# Shaping a minibinder against a DUF892 family protein

The target was a DUF892 family protein from Natrialbaceae, possibly a single domain of it. Its binding site was a long, mostly helical surface, rich in leucine and interspersed with charged and polar side chains.

Target sequence: MTDEPRVPTERERLEAMLVRQYIERLEALDAETERLLESIAETEPFDEPTRARARRHLREIRAQLHPLTLALRDHPHATDELRDST

The binder was a 94-residue miniprotein that met this surface with two helices and the loop between them.

Starting design: SRDEEKEREILRMLRRVRRAYYEALALVRLIKRNRGGPPNEELLERAARIIFRLIDLYEVLGRMLERINPEEARRIFEEAERMEEEAERVLREP

The predicted pose of the binder on its target:
């Protein structure tokens, strides 16, 4: 059997499309959290404990988003389909 | 005025938090629609954590309004309560 390029199954193609949708939504969430961090930094002095609490919540959200986005990009079928698209 | 400018900034941040909340809720709905897809359970768990952190943030920003516009702050707290109820319902359903 020769080493020919593997054609993904229909299930594998559907999974890649789904993972791409997950990544797009996670990136949209991350963009919103980044804008919120900028706004909190630019806003005139809040009560400092309140500002710190808001920033902590945003950092915790990003801590959930970034590892998950990275893991999805390393998914075997999503990586192949994402690189071949366009 | 300075208070009006501060209120406008807080309301703008509240709109962004609400937008992020509905994006996270849409993500949960997408995951539940596609339970056979990877990585389903970890993605759902993290999306749920993000949703509740966003609701917490919504309440924190609402508290910042209390001294400036207490009536609007009350509306924000009531909305946060509805957001929590909605999130719990969406996450609980199969």
């Amino acid at each position: 059997m020769t080493d020919e390029p593997r054609v993904p199954t229909e299930r594998e193609r559907l999974e890649a499309m789904l993972v791409r949708q997950y990544i797009e939504r996670l990136e949209a969430l991350d963009a919103e959290t980044e804008r919120l961090l900028e706004s909190i930094a630019e806003t005139e002095p809040f009560d400092e404990p309140t500002r710190a609490r808001a920033r902590r919540h945003l950092r915790e959200i990003r801590a959930q988003l970034h590892p998950l986005t990275l893991a999805l990009r390393d998914h075997p079928h999503a990586t192949d389909e994402l690189r071949d698209s366009t | 005025s300075r208070d009006e400018e501060k209120e406008r900034e807080i309301l703008r941040m509240l709109r962004r938090v609400r937008r992020a909340y509905y994006e996270a809720l849409a993500l949960v709905r997408l995951i539940k629609r596609n339970r056979g897809g990877p990585p389903n359970e970890e993605l759902l768990e993290r999306a749920a954590r993000i949703i509740f952190r966003l609701i917490d943030l919504y309440e924190v920003l609402g508290r910042m309004l209390e001294r400036i516009n207490p009536e609007e702050a009350r509306r924000i707290f009531e909305e946060a309560e509805r957001m929590e109820e909605e999130a719990e319902r969406v996450l609980r359903e199969p």

All structures and shifts in binding described here were computed, not measured. At each step, a script altered the best design so far, and the variant was compared with that design. Below, target residues are labelled as such; all others belong to the binder.

## The first helix and the loop

Step 1 was Glu23→His. The glutamate had formed a salt bridge with target Arg25 and rested against target Leu29. The variant was predicted to bind worse, and could not be placed reliably on the target. Histidine, usually uncharged, was probably a poor substitute for an acid facing arginine.

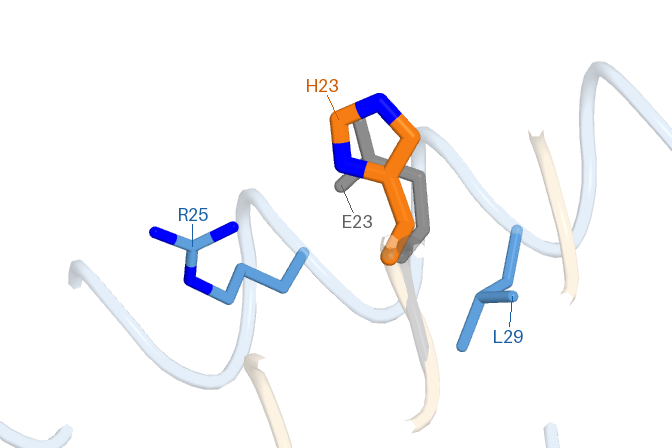
Glu23→His laid onto the earlier pose near target Arg25 and Leu29, with the old side chain gray, the new one orange and target residues blue. Here and below, any dashes link polar atoms that lie close in one sampled model; the text follows the consensus of the predictions, so the two can differ.

Step 2, Arg16→Trp, replaced an arginine that paired with target Glu32 and lay against target Arg35 and Leu36, despite the like charge of the former. By the model, this variant was far less likely to bind. Its position was uncertain, but a rigid, neutral ring could not have kept the salt bridge and may also have fitted badly.

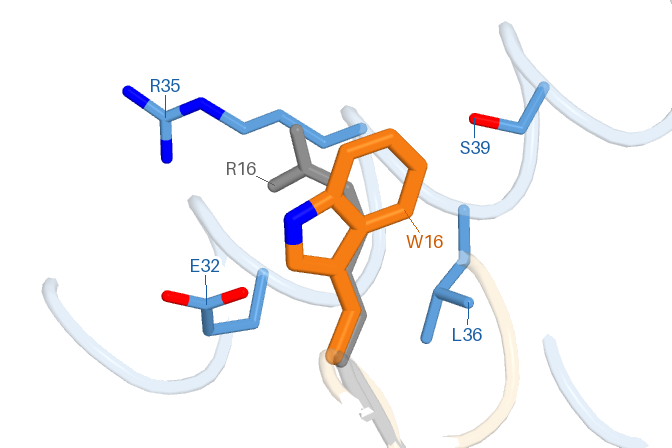
Arg16→Trp laid onto the earlier pose, with target Glu32, Arg35, Leu36 and Ser39.

In step 3, Pro38→Gln altered a loop residue that touched target Glu15 and His75. The design was predicted to bind worse, with no dependable arrangement of the complex. Proline restricts the backbone, so its removal may have loosened the loop.

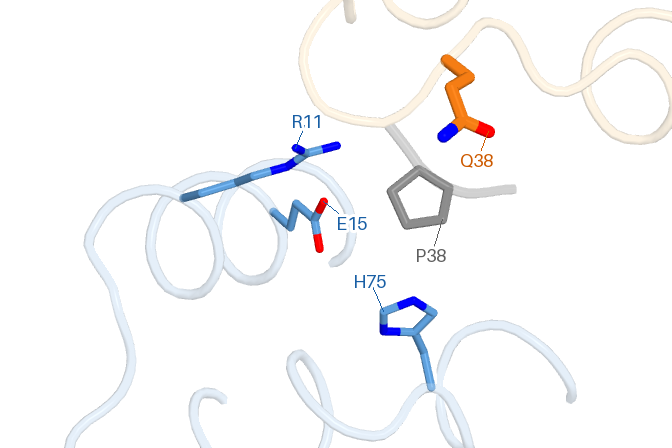
Pro38→Gln laid onto the earlier pose, with target Arg11, Glu15 and His75.

## Along both helices

Step 4 combined Arg53→Lys + Leu57→Lys on the second helix. Arg53 had made a salt bridge with target Glu60 and touched target Ile61, while Leu57 sat against target Ala54 and Leu58. The pair was predicted to bind far worse, and gave no trustworthy pose. Placing a charge on a nonpolar patch was a plausible cause, though neither change was tested alone.

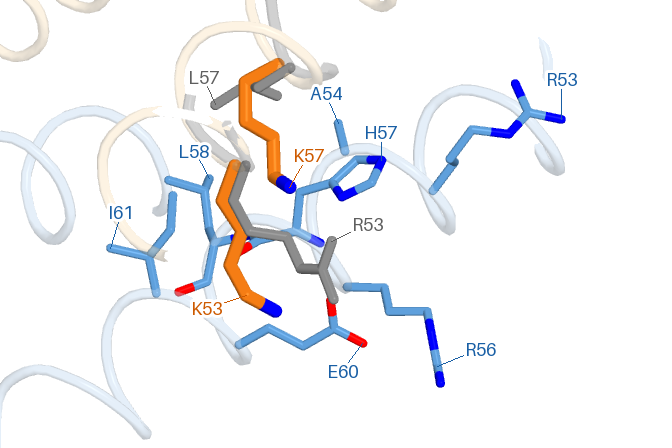
Arg53→Lys + Leu57→Lys laid onto the earlier pose, with target Ala54, Leu58, Glu60 and Ile61.

Step 5 combined Lys6→Asn + Glu9→Arg early in the first helix, where the old residues only grazed target Pro45 and Thr43, respectively. The variant was more likely to bind, by the model, and replaced the starting design as the best so far. Asn6 lay against target Phe46, which Met13 no longer touched, and Arg9 brushed target Glu42. Either the new packing or a positive charge beside the target's acidic residues could have helped.

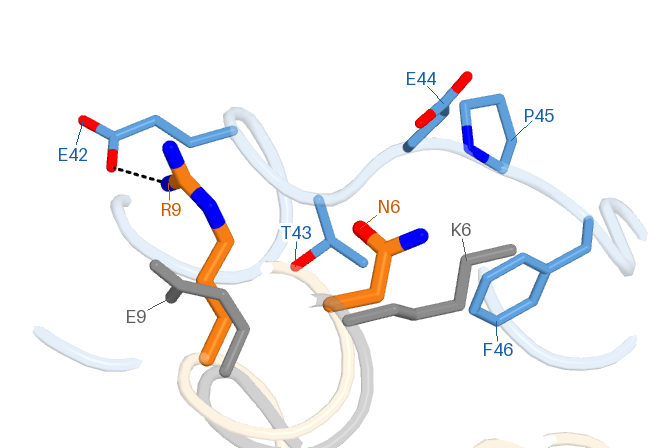
Lys6→Asn + Glu9→Arg beside the target stretch from Glu42 to Phe46.

Step 6, Val60→Ile, enlarged a second-helix residue that contacted target Thr50 and Ala54. It was predicted to bind about as well and was not kept. Isoleucine leaned on target Arg53 instead, apparently an even trade.

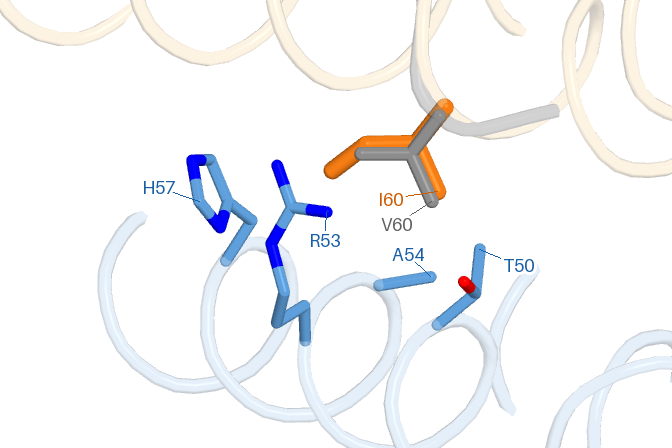
Val60→Ile with target Thr50, Arg53, Ala54 and His57.

Step 7 was Arg49→Thr, at a second-helix position that by then only skimmed target Gln64. This design was predicted to bind far better and was carried forward. Threonine settled against target Gln64. Elsewhere, Pro39 gained contact with target Leu72, while Glu23 left target Leu29 and Pro38 left target Leu18. A short, neutral side chain may have let the helix seat more comfortably, although these modest shifts did not explain the size of the gain.

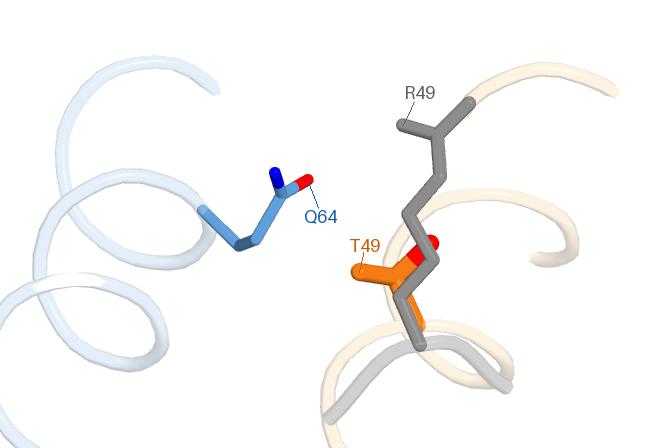
Arg49→Thr beside target Gln64.

Step 8 joined Arg16→Asn + Ile68→Met. Arg16 still bridged to target Glu32 and lay along target Arg35 and Leu36; Ile68 scarcely reached target Phe46. The variant was far less likely to bind, by the model. Asn16 retained only target Leu36, while Met68 packed against target Phe46, Arg9 formed a salt bridge with target Glu42, and Glu23 regained target Leu29. The losses at position 16 plausibly outweighed these gains, but the methionine's share was not isolated.

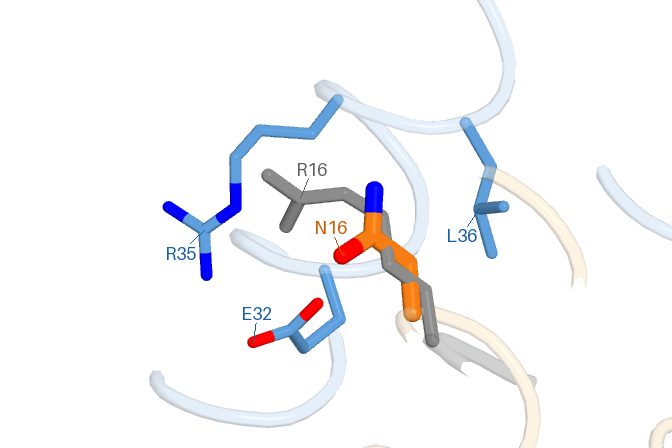
Arg16→Asn with target Glu32, Arg35 and Leu36.

Step 9, Arg16→His, changed the same partner of target Glu32 on its own. The result was predicted to bind worse. Histidine kept the packing against target Arg35 and Leu36, but offered target Glu32 a hydrogen bond in place of the salt bridge. Neighbouring binder residues added contacts, and Pro38 lost target His75. This suggested that a full positive charge mattered here beyond simply filling the space.

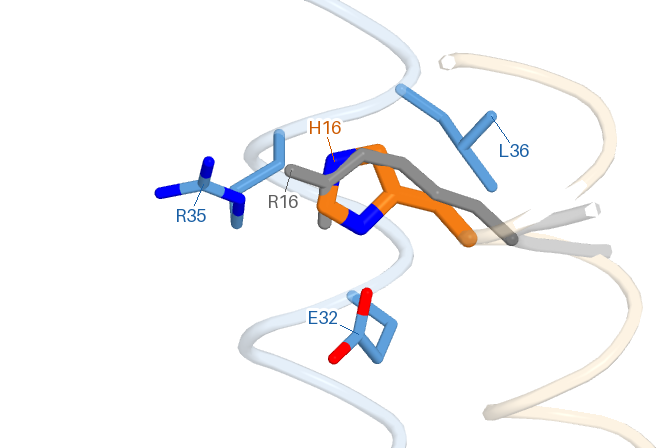
Arg16→His with target Glu32, Arg35 and Leu36.

Step 10 was Arg53→Lys + Leu57→Met. The arginine had rested on target Glu60 and Ile61, and the leucine on target Ala54 and Leu58. The design was predicted to bind far worse, and its placement was unresolved. Since methionine is nonpolar, a buried charge at position 57 could not explain both this result and step 4. The shared Lys53, the loss of leucine's branched shape, or both might have been responsible.

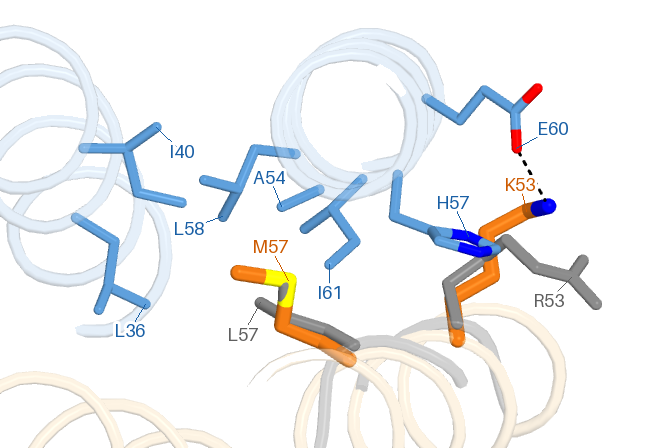
Arg53→Lys + Leu57→Met with target residues including Ala54, Leu58, Glu60 and Ile61.

In step 11, Ile68→Leu reshaped the side chain that lightly touched target Phe46. By the model, the variant was about as likely to bind, so Ile68 stayed. Leucine made fuller contact with the ring, and Arg9 packed against target Glu42. Extra contact at this edge seemed to be worth little.

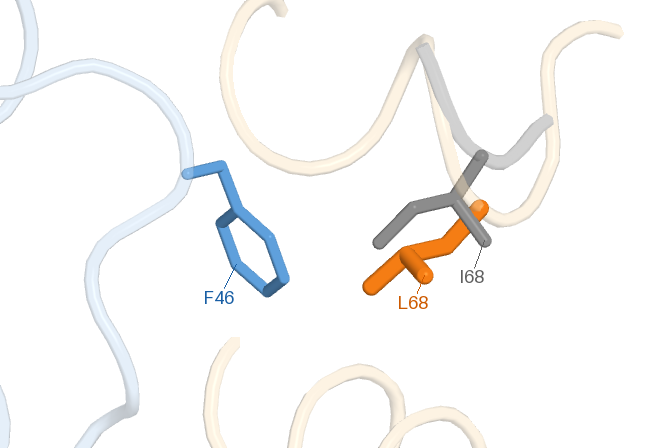
Ile68→Leu beside target Phe46.

Step 12 paired Met13→Ala + Val60→Ile. Met13 had covered target Leu36, Ser39 and Ile40, and Val60 had met target Thr50, Arg53 and Ala54. The pair was predicted to bind worse. Ala13 only grazed target Leu36 and Phe46, and Ile60 kept just target Arg53. Asn6 and Arg9 gained contacts around target Pro45, but Asp56 lost target His57 and Arg67 lost target Phe46. Because Val60→Ile had been neutral in an earlier design, the lost methionine packing was the likelier cause.

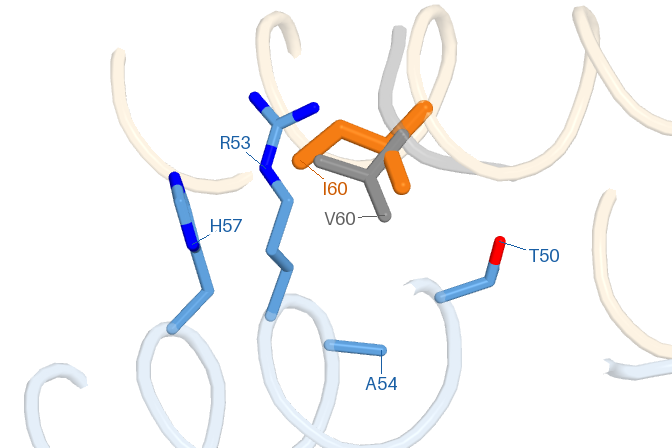
Val60→Ile among target Thr50, Arg53, Ala54 and His57.

## The connecting loop

Step 13, Gly36→His, added a side chain where glycine had just brushed target Glu15. The variant was far less likely to bind, by the model. Histidine made only glancing contact with target Arg11 and Glu15. Leu27 gained target Leu26, but Pro39 lost target Leu72 and Arg67 lost target Phe46. Glycine permits backbone angles that other residues resist, and the loop may have needed that freedom.

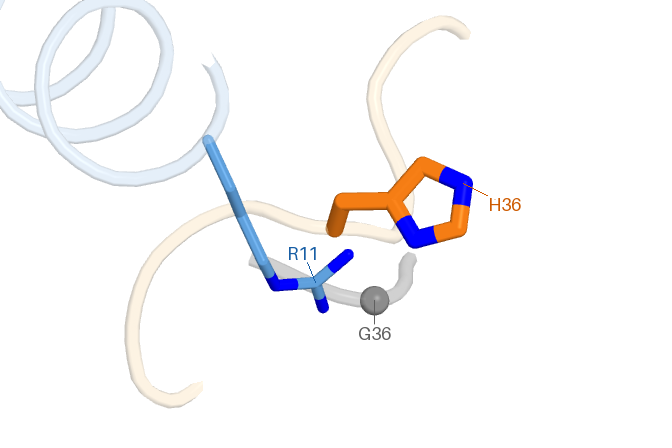
Gly36→His near target Arg11.

Step 14 was Asn34→Met, at a loop position that touched target Leu18. It was predicted to bind better and became the best design so far. Methionine reached across target Leu18, Tyr22 and Leu72, a largely hydrophobic cluster that probably suited it better than a short polar amide. The surroundings adjusted too: Glu23 gained target Ala28 and Leu29, and Ala26 gained target Arg25, while Leu30, Pro38 and Pro39 lost target Tyr22, His75 and Leu72, respectively.

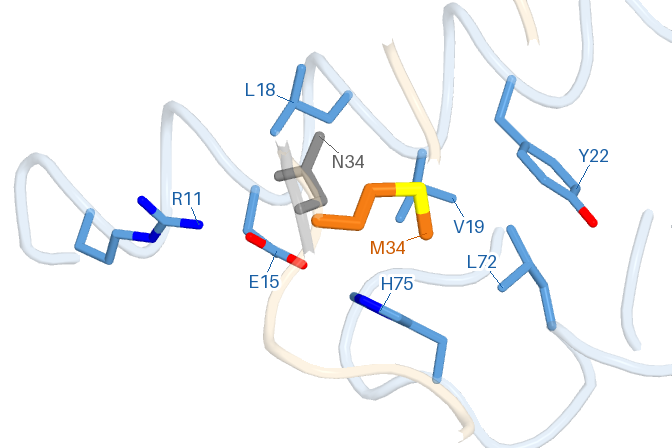
Asn34→Met, with the old binder laid onto the new pose, among target residues including Leu18, Tyr22 and Leu72.

## Polar contacts across the interface

Step 15 combined Asn6→Ala + Arg46→Glu. Asn6 had rested on target Phe46, while Arg46, in the second helix, hydrogen-bonded to target Gln64 and lay over target Pro67 and Leu68. The variant was predicted to bind far worse, and no reliable complex emerged. Glutamate lacks arginine's reach and hydrogen-bond donors, and alanine offers little surface, so either could have contributed.

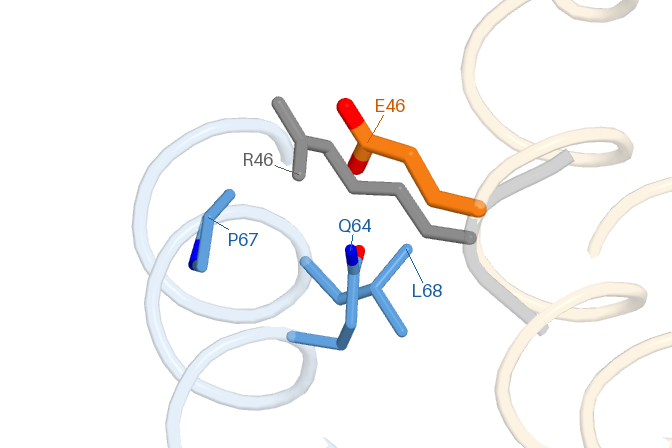
Arg46→Glu with target Gln64, Pro67 and Leu68.

Step 16, Arg16→Glu + Met34→Gln, altered both the partner of target Glu32 and the residue spanning target Leu18, Tyr22 and Leu72. By the model, the design was far less likely to bind. With its pose in doubt, only chemistry offered reasons: Glu16 might have been repelled by target Glu32, and Gln34 returned a polar amide to a hydrophobic spot.

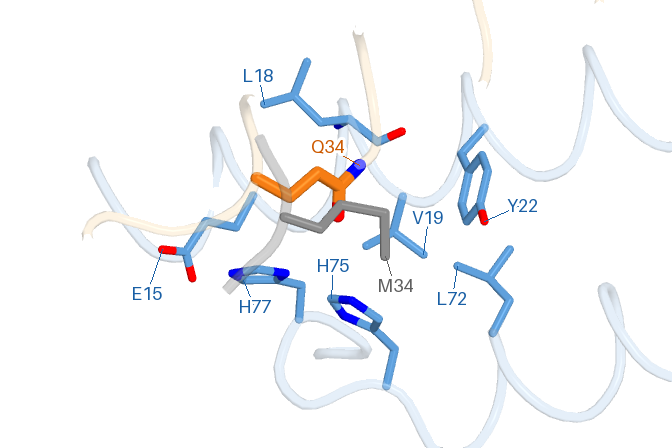
Met34→Gln with target residues including Leu18, Tyr22 and Leu72.

Step 17 was Arg19→Asn + Glu23→Val on the first helix. Arg19 had formed a salt bridge with target Glu32; Glu23 had done so with target Arg25 while touching target Ala28 and Leu29. The pair was predicted to bind worse. Asn19 had no lasting contact, and Val23 merely leaned on target Arg25. Packing shifted elsewhere, with both gains and losses, but the missing charge pairs were the simplest explanation.

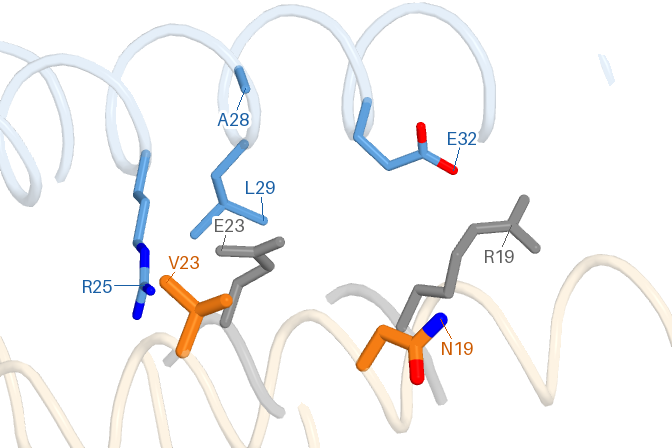
Arg19→Asn + Glu23→Val with target Arg25, Ala28, Leu29 and Glu32.

Step 18, Arg19→Pro, replaced only the arginine from that pair, again paired with target Glu32. The variant was less likely to bind, by the model. Proline did not engage the target consistently, and although contacts appeared elsewhere, Glu23 and Ala24 both came away from target Leu29. Losing the salt bridge probably mattered, and proline may also have strained the helix.

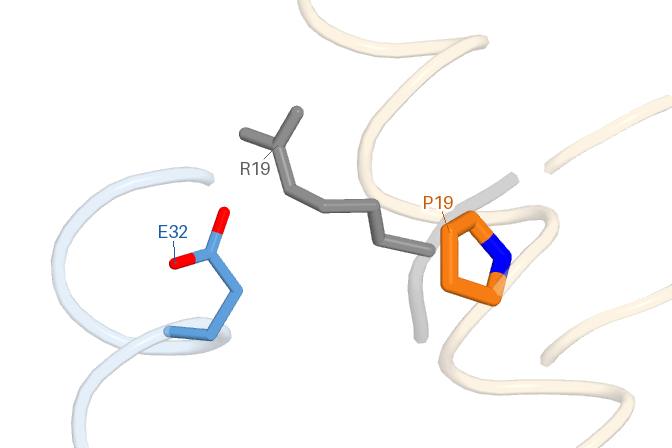
Arg19→Pro near target Glu32.

## The whole interface

The best design overall came from step 14 and carried Lys6→Asn + Glu9→Arg + Asn34→Met + Arg49→Thr. It was predicted to bind far better than the starting design, and its interface was modelled with confidence.

Final design: SRDEENERRILRMLRRVRRAYYEALALVRLIKRMRGGPPNEELLERAATIIFRLIDLYEVLGRMLERINPEEARRIFEEAERMEEEAERVLREP

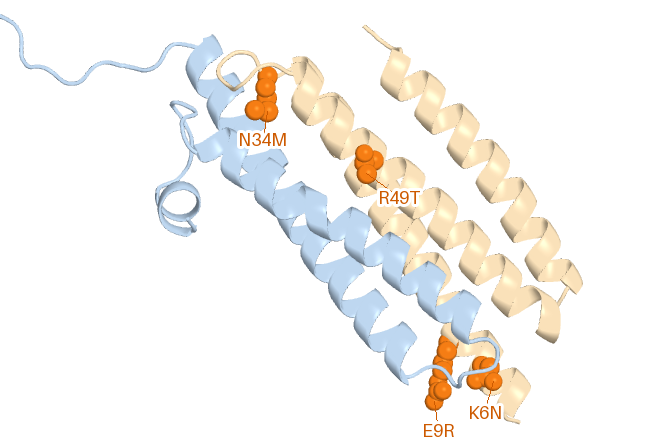
The final complex, with the target pale blue, the binder pale orange and the side chains that differ from the start as orange spheres.

On the first helix, the predictions favored complementary charges: arginines at 16 and 19 facing target Glu32, and glutamate at 23 facing target Arg25. The evidence was strongest for Arg16, since every variant lacking it fared worse. A long nonpolar side chain at 13, covering target Leu36 and Ile40, also appeared useful. Asn6 and Arg9 were favored as a pair near target Phe46 and Glu42.

In the loop, the predictions favored methionine at 34 against target Leu18, Tyr22 and Leu72, with Gly36 and Pro38 retained, probably for backbone shape. On the second helix, they favored a compact threonine at 49 beside target Gln64. Arg46, Arg53 and Leu57 seemed worth keeping, though they were changed only in combinations. Conservative hydrophobic swaps at 60 and 68 made little difference.

The changes to avoid, by these predictions, were those that removed the first helix's central salt bridges, replaced the loop's Gly36 or Pro38, or put small or polar side chains where nonpolar ones covered the target's leucines.